Variants of a nanobody against alkyl hydroperoxide reductase E

The target was alkyl hydroperoxide reductase E from Actinomycetes.

Target sequence: MTSPQGEAAGLEIGSAAPDFELPNQFGEPVRLSSLQGSPVVIVFYPFAFSRICTGELAEIRDRWDVFAASGARVLAVSVDSKFALRAFAEAERYDFPLLADFWPHGEVAKRYGIFDESSGMARRGTFILDREGIVRFRVINPAGEARDLGLYSSALAEIG

Starting nanobody, numbered sequentially rather than by an antibody scheme: EVQLVESGGGLVQPGGSLRLSCAASGFTFSYFIMSWVRQAPGKGLEWIGRIWGRGGTRYNPSLQSLVTISRDNSKNTLYLQMNSLRAEDTATYYCARQGFLGAELAYWGQGTTVTVSS

Here is the predicted structure of the unmutated complex.
């Protein structure tokens, strides 16, 4: 049921994560497959500056110890342009990558099965990949519910 | 290519002040987070602080009362102002640009040496 149209639940645990290359907030390309060898936490969110997204990313910023223990890389992905993402990162002092899934609009979110066609933005979905790029954890929350960072800590510990 | 060149180091007496500069080229300076790091003789690297493109800063808490980081985006230049210098501030001081993946410091200058001595 994972389709480019975003009609079903996100990628299933045990599947290889689709590769992608997206610009970060500085306009420099980040390719997912170049991060093999480290666990990767991919945090999709609807839009920069929304209240829940801002809080979730601030928690990631403030609890970096959760990710550092396993050598995990964090990629935050939304449909915003790189310019909006740079302004967001500056306002909130985020220093991890914010990736612009802007054009083709939401294409990466569609590949991950979490693009909401009715709103034109990503759902609140997190995928955690092992060192070989295999999905080992996922959570997809409703628009009004922040994701629990404690679940990321547990998943990263199980991956090793 | 990314180039960072520090200057302004030298000999300074205890209690003195010093302003270091870092000239940047090869990238759009105003977009990037820049950092200062130092290494005292025989010691490991010690992060001093970082500055976002529009001037927001974060500092190592142990140093924040002693240093000020600023930038002049029109001159592609990063600054470190240090005051009330002590012998323990003797170090090589480096400017660095954060890499594509955030928290890592990927591009470094050659450093400028500050010696605090009578």
């Amino acid at each position: 049921m994972t389709s480019p149209q975003g009609e079903a639940a996100g990628l299933e645990i045990g599947s290889a994560a689709p590769d992608f290359e997206l610009p970060n907030q500085f306009g420099e390309p980040v390719r997912l497959s170049s991060l093999q060898g480290s666990p990767v936490v991919i945090v999709f969110y609807p839009f920069a500056f929304s209240r829940i997204c801002t809080g979730e990313l601030a928690e990631i910023r403030d609890r970096w110890d959760v990710f550092a223990a396993s050598g995990a890389r964090v990629l935050a992905v939304s449909v915003d342009s790189k310019f909006a993402l740079r302004a967001f990162a500056e306002a909130e002092r985020y220093d991890f990558p914010l990736l612009a899934d802007f054009w083709p609009h939401g294409e990466v979110a569609k590949r991950y099965g979490i693009f909401d066609e009715s709103s034109g933005m990503a759902r609140r979905g997190t995928f955690i990949l092992d060192r070989e790029g295999i999905v080992r954890f996922r959570v997809i929350n409703p628009a009004g519910e922040a994701r629990d960072l404690g679940l990321y800590s547990s998943a990263l510990a199980e991956i090793g | 290519e990314v180039q960072l060149v520090e200057s302004g180091g030298g000999l300074v007496q205890p209690g003195g002040s010093l302003r270091l500069s870092c000239a940047a080229s090869g990238f759009t300076f105003s977009y990037f987070i820049m950092s200062w790091v130092r290494q005292a003789p025989g010691k490991g690297l010690e992060w001093i602080g970082r500055i976002w493109g529009r001037g927001g800063t974060r500092y190592n808490p142990s140093l924040q009362s002693l240093v000020t980081i600023s930038r002049d985006n029109s001159k592609n230049t990063l600054y470190l102002q240090m005051n009330s210098l002590r012998a323990e501030d003797t170090a090589t001081y480096y400017c660095a640009r954060q890499g594509f993946l955030g928290a890592e410091l990927a591009y470094w200058g050659q450093g400028t040496t500050v010696t605090v001595s009578s």

Every structure and every change in binding described here was predicted by computation, not measured.

Variant 1. The first replacement was glycine in place of the nanobody's Tyr31, a CDR1 residue that lay against the target's Arg86. The variant was predicted to bind far more weakly, and the starting sequence remained the working design. No reliable placement on the target emerged. Losing the side chain may have removed a needed contact surface, and glycine may also have loosened the loop.

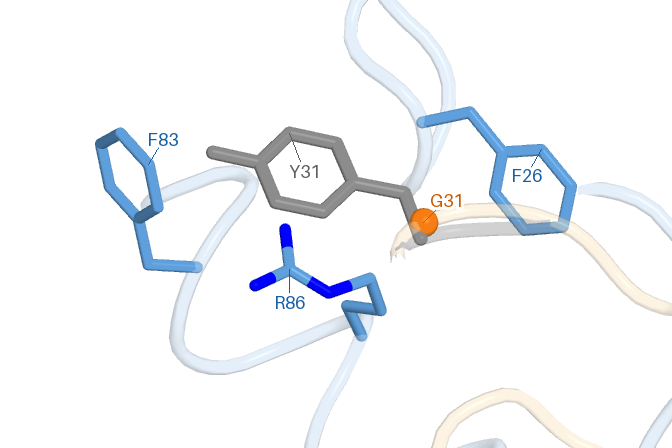
Glycine in place of Tyr31, laid onto the earlier design's pose, with the old side chain gray, the new residue orange and the target's Phe26, Phe83 and Arg86 blue. Only one of the repeated predictions is pictured each time, with dashes for its possible hydrogen bonds; the description keeps to bonds found in a majority of the models.

Variant 2. In CDR3, alanine went in place of Phe100, which rested on the target's Glu28 and made a backbone hydrogen bond to its Asn24. Predicted binding became far tighter, and this variant became the working design. Alanine kept the hydrogen bond and gave up the packing. That suggested that the backbone did the useful work here, while the bulky ring fitted poorly beside an acidic side chain.

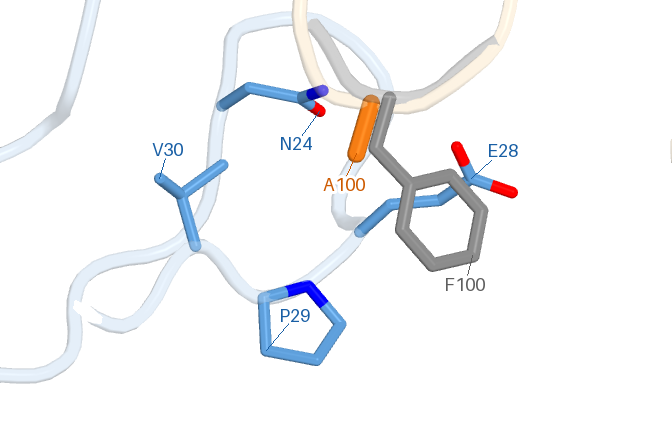
Alanine in place of Phe100, beside the target's Asn24, Glu28, Pro29 and Val30.

Variant 3. Next came asparagine in place of Arg54, a CDR2 residue in contact with the target's Glu90. This variant was predicted to bind more tightly and was carried forward. Asparagine still lay against Glu90. A short polar side chain may have supplied that contact with less loss of freedom than the long, flexible arginine.

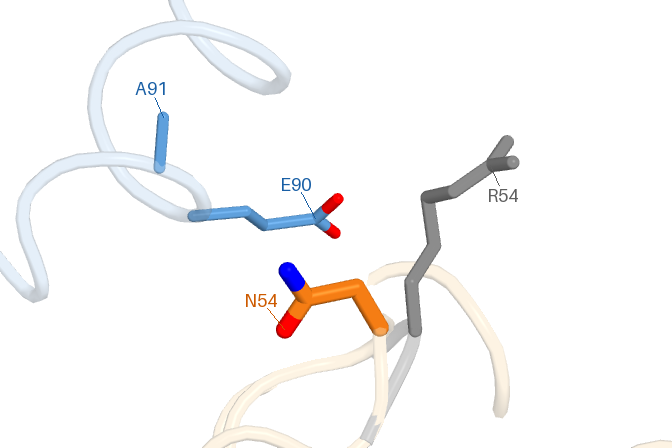
Asparagine in place of Arg54, near the target's Glu90 and Ala91.

Variant 4. Leucine was tried in place of Tyr31, the CDR1 partner of the target's Arg86. The prediction was for about equally tight binding, so the working design kept tyrosine. Leucine met Arg86 as well. Taken with the glycine result, this implied that the position needed hydrophobic bulk, but not necessarily a ring or a hydroxyl group.

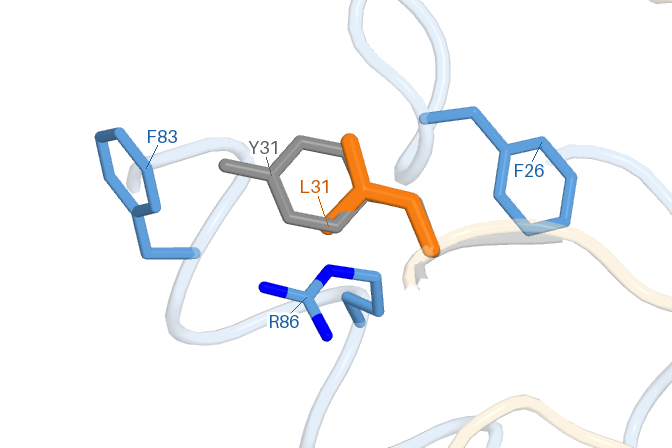
Leucine in place of Tyr31, with the target's Phe26, Phe83 and Arg86.

Variant 5. Two CDR2 replacements came together: tryptophan in place of Gly56, which grazed the target's Arg93, and asparagine in place of Arg58, whose positive charge sat near the target's Arg61. The variant was predicted to bind far more weakly, and neither was kept. Trp56 leaned on Arg93, while Asn58 found no lasting partner. The nanobody's Trp52 lost its packing on the target's Glu90 and its hydrogen bond to the Tyr94 backbone, and the nanobody's Ile33 left the target's Phe26. New contacts to Phe26 and Glu90 apparently did not make up for this rearrangement, which could not be assigned to either replacement alone.

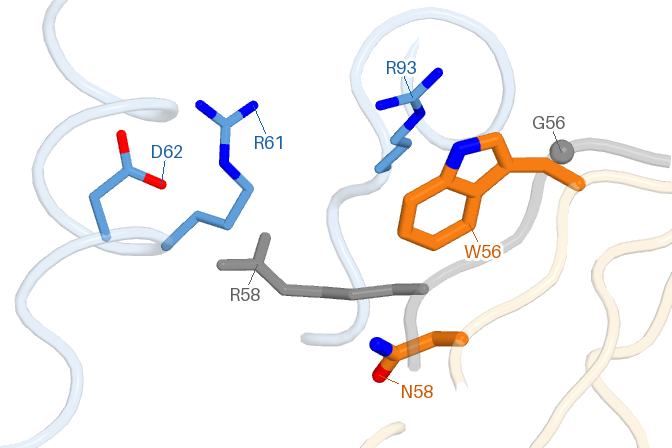
Tryptophan in place of Gly56 and asparagine in place of Arg58, near the target's Arg61, Asp62 and Arg93.

Variant 6. In CDR1, arginine went in place of Ser30, which only brushed the target's Glu90. Predicted binding was essentially unchanged, and serine stayed. The arginine brought its positive charge close to the target's Arg86. Any repulsion seemed to cost little, perhaps because water screened the charges.

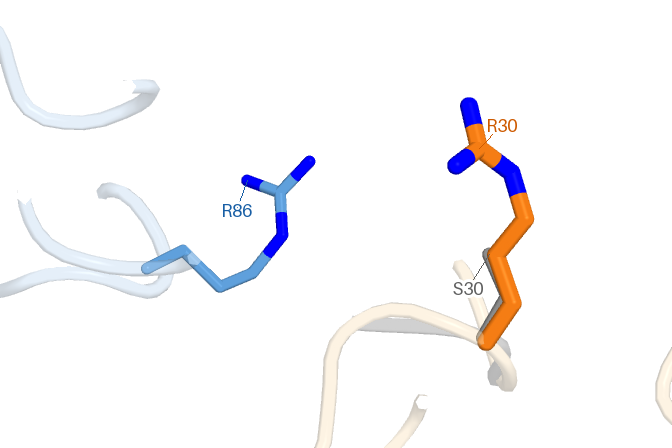
Arginine in place of Ser30, beside the target's Arg86.

Variant 7. Serine was put in place of Arg97, the CDR3 residue that formed a salt bridge with the target's Glu28. Far weaker binding was predicted, and the working design retained arginine. Serine made no consistent contact with the target. Being short and neutral, it could not replace the charge pair, whose loss was the likely cause.

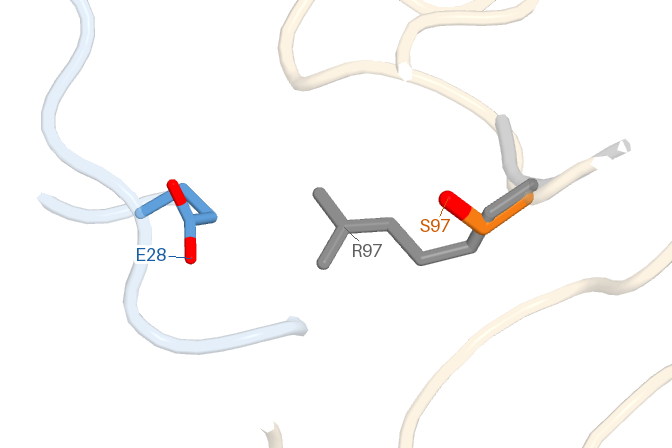
Serine in place of Arg97, with the target's Glu28.

Variant 8. This variant had valine in place of Gly53, a CDR2 residue in faint contact with the target's Glu90. It was predicted to bind far more weakly and was set aside. Its position on the target was too uncertain for contacts to be read. Possibly the loop needed a backbone shape, or a close fit, that glycine allowed and a branched side chain did not.

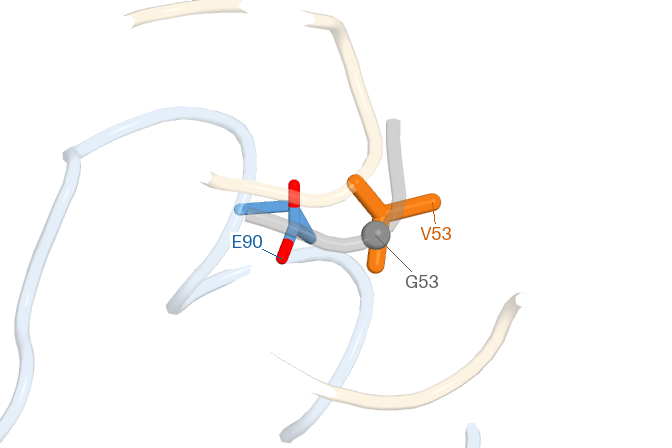
Valine in place of Gly53, with the target's Glu90.

Variant 9. Lysine went in place of Asn54, which lay against the target's Glu90. The prediction was for weaker binding, so asparagine remained. Lysine also touched Glu90 but formed no salt bridge, despite the opposite charges. As with arginine, a long, flexible side chain seemed to suit this spot less well than a compact one.

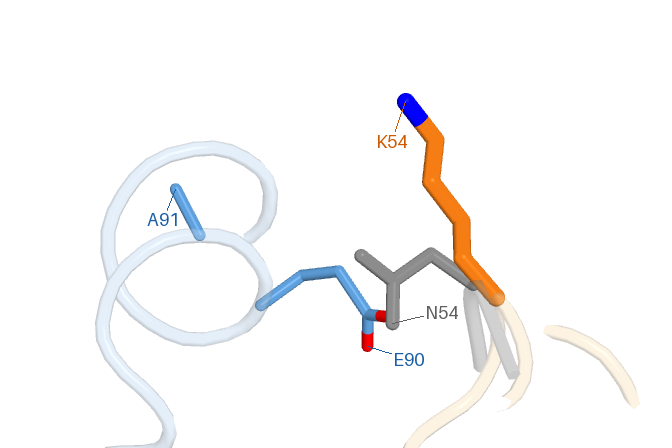
Lysine in place of Asn54, near the target's Glu90 and Ala91.

Variant 10. In CDR1, phenylalanine was tried in place of Ile33, which contacted the target's Phe26 and Asp95. With the ring, the nanobody was predicted to bind more weakly, and isoleucine was kept. Phenylalanine touched the same partners, and the nanobody's Arg58 gained packing against the target's Arg61 and Arg93. These contacts did not explain the result, though the larger side chain may have fitted less comfortably.

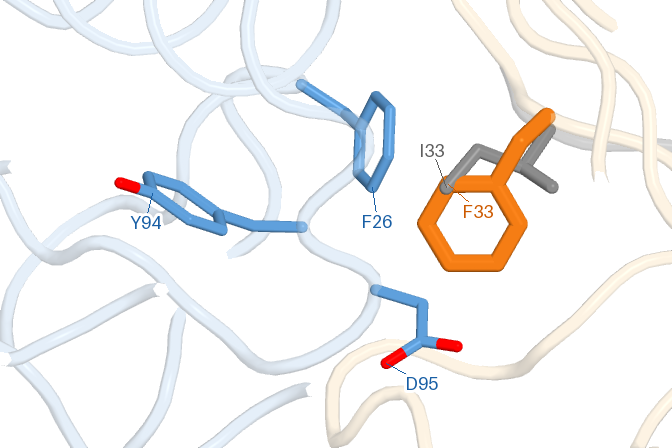
Phenylalanine in place of Ile33, among the target's Phe26, Tyr94 and Asp95.

Variant 11. Threonine in place of Ile33 was paired with arginine in place of Asn54. The isoleucine had rested on the target's Phe26 and Asp95, and the asparagine on its Glu90. Binding was predicted to be weaker, and the working design stood. Arg54 formed a salt bridge with Glu90, but Thr33 scarcely reached Phe26, and the nanobody's Trp52 lost its packing on the target's Tyr94. Reduced hydrophobic contact may have contributed, although arginine had already ranked below asparagine, so threonine's share was unclear.

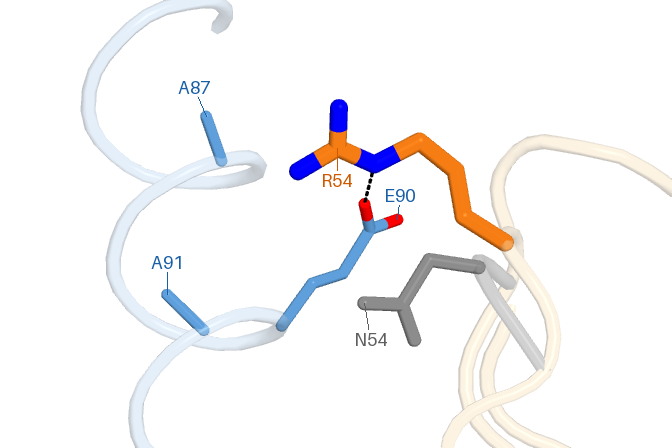
Arginine in place of Asn54, with the target's Ala87, Glu90 and Ala91.

Variant 12. Proline went in place of Arg97, the salt-bridge partner of the target's Glu28. This nanobody was predicted to bind far more weakly and was dropped. Proline had no stable target contact, and although the nanobody's Ala100 now met Glu28, its Glu104 lost a salt bridge to the target's Arg73. Besides removing the charge, as serine had, proline probably reshaped CDR3.

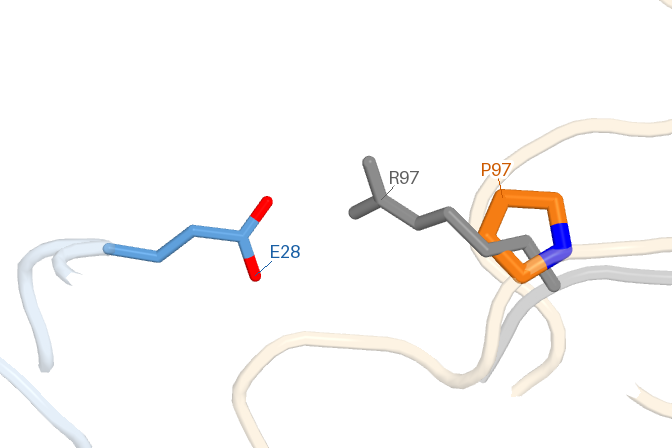
Proline in place of Arg97, with the target's Glu28.

Variant 13. CDR3 received threonine in place of Ala100 and aspartate in place of Gly102. The alanine's backbone had bonded to the target's Asn24, while the glycine skimmed its Asp95, Phe96 and Pro97. Together they gave far weaker predicted binding, and neither was adopted. Thr100 kept the hydrogen bond and touched the target's Glu28, and Asp102 made a salt bridge with the target's Arg73. Those gains did not account for the outcome; either larger residue might have crowded the loop.

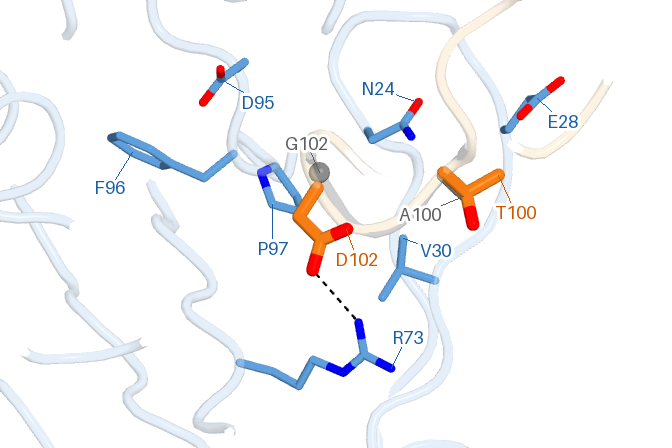
Threonine in place of Ala100 and aspartate in place of Gly102, near the target's Asn24, Glu28, Arg73 and Asp95.

Variant 14. Phenylalanine returned in place of Ala100, whose backbone was hydrogen-bonded to the target's Asn24. The variant was predicted to bind far more weakly, so alanine stayed. The bond persisted and the ring again lay on the target's Glu28. This mirrored variant 2 and supported the inference that a small side chain fitted better here.

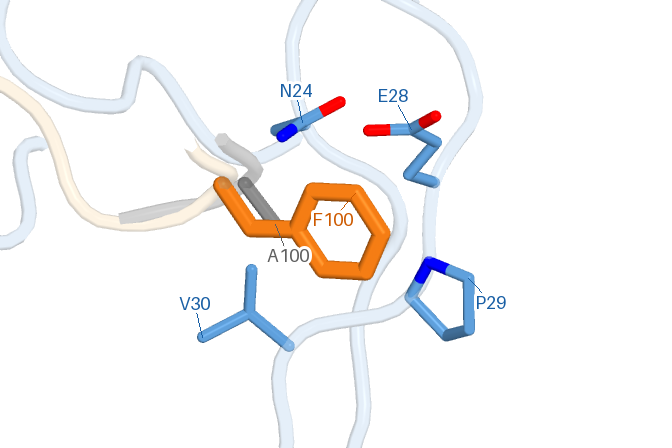
Phenylalanine in place of Ala100, beside the target's Asn24, Glu28, Pro29 and Val30.

Variant 15. Isoleucine in place of Tyr31 in CDR1 came with proline in place of Ala103 in CDR3. The tyrosine had leaned on the target's Arg86, and the alanine only just reached its Asp95. Tighter binding was predicted, and both entered the working design. Ile31 contacted the target's Phe26 as well as Arg86, and Pro103 settled against the target's Trp64 and Asp95. The nanobody's Arg58 and Ala100 also gained packing, on the target's Arg61 and Glu28 respectively. Added hydrophobic contact with aromatic rings and a stiffer CDR3 were plausible reasons, but neither replacement was tested alone.

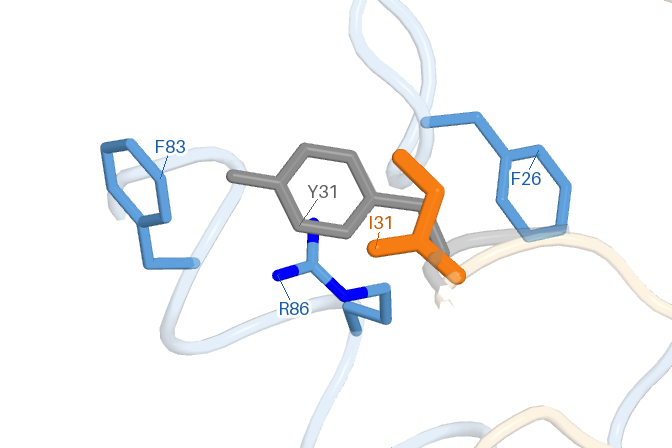
Isoleucine in place of Tyr31, with the target's Phe26, Phe83 and Arg86.

Variant 16. Glutamine was tried in place of Gly53, which lightly touched the target's Glu90. The nanobody was then predicted to bind more weakly, and glycine was retained. Glutamine lay against the target's Arg86 and Glu90, and the nanobody's Asn54 gained a backbone hydrogen bond to Glu90. The extra contacts left the decline unexplained, but the valine result also pointed to a loop that preferred glycine.

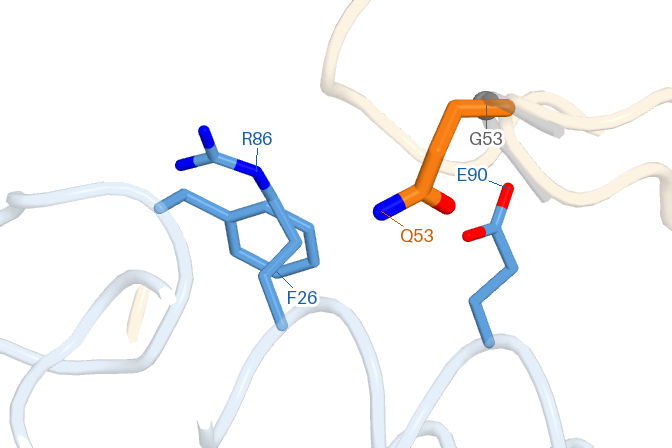
Glutamine in place of Gly53, near the target's Phe26, Arg86 and Glu90.

Variant 17. Tyrosine went in place of Asn54, the CDR2 neighbor of the target's Glu90. Predicted binding weakened, and the working design was left as it was. Tyrosine rested on Glu90 and hydrogen-bonded to its backbone, while the nanobody's Arg50 lost packing on the target's Asp95. Like arginine and lysine, it may have been too large for this position.

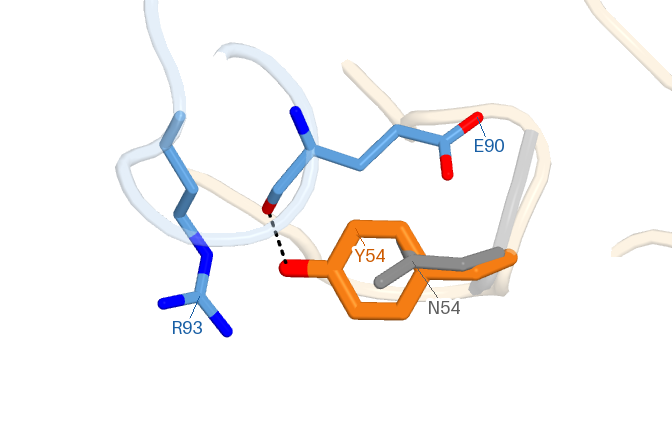
Tyrosine in place of Asn54, with the target's Glu90 and Arg93.

Variant 18. Aspartate alone was put in place of Gly102, which brushed the target's Trp64, Asp95, Phe96 and Pro97. The variant was predicted to bind far more weakly and was not kept. Aspartate pressed against Phe96 and Pro97, this time without a salt bridge. A negative charge beside nonpolar residues and the acidic Asp95 was probably costly, and the same replacement may have been enough to explain variant 13.

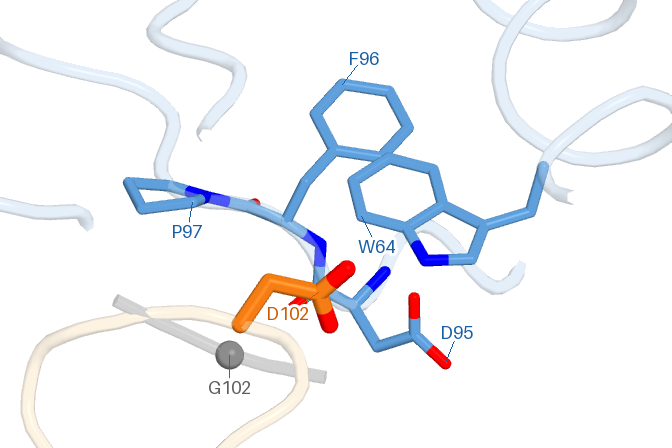
Aspartate in place of Gly102, among the target's Trp64, Asp95, Phe96 and Pro97.

The best design overall was variant 15, which was predicted to bind far more tightly than the start and had a confidently modelled interface. It carried isoleucine in place of Tyr31, asparagine in place of Arg54, alanine in place of Phe100 and proline in place of Ala103.

Final sequence: EVQLVESGGGLVQPGGSLRLSCAASGFTFSIFIMSWVRQAPGKGLEWIGRIWGNGGTRYNPSLQSLVTISRDNSKNTLYLQMNSLRAEDTATYYCARQGALGPELAYWGQGTTVTVSS

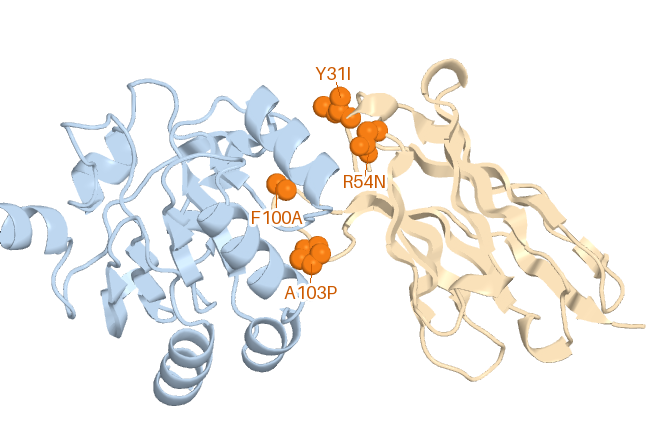
The whole final complex, with the target pale blue, the nanobody pale orange and the side chains that differ from the start as orange spheres.

Against this target, the predictions favored a hydrophobic CDR1, with Ile31, Phe32 and Ile33 gathered around the target's Phe26 and enough bulk at position 31 to meet the target's Arg86. In CDR2 they favored glycine at 53 and a compact asparagine at 54. Beside these, the nanobody's Trp52 covered the target's Glu90, Arg93 and Tyr94, though it was never varied.

In CDR3 they favored Arg97 paired with the target's Glu28, small residues at 100 and 102, and, in combination with Ile31, proline at 103 against the target's Trp64. Other modelled contacts went untested: the nanobody's Leu101 lay on the target's Val30 and Leu35, and its Arg50 and Glu104 formed salt bridges with the target's Asp95 and Arg73 respectively.

The predictions went against stripping the side chain from nanobody position 31, giving up Arg97, enlarging positions 33, 53, 54 or 100, and placing aspartate at 102. Several such variants gained contacts yet were predicted to bind more weakly, so a side chain's fit appeared to matter more than how much of the target it touched.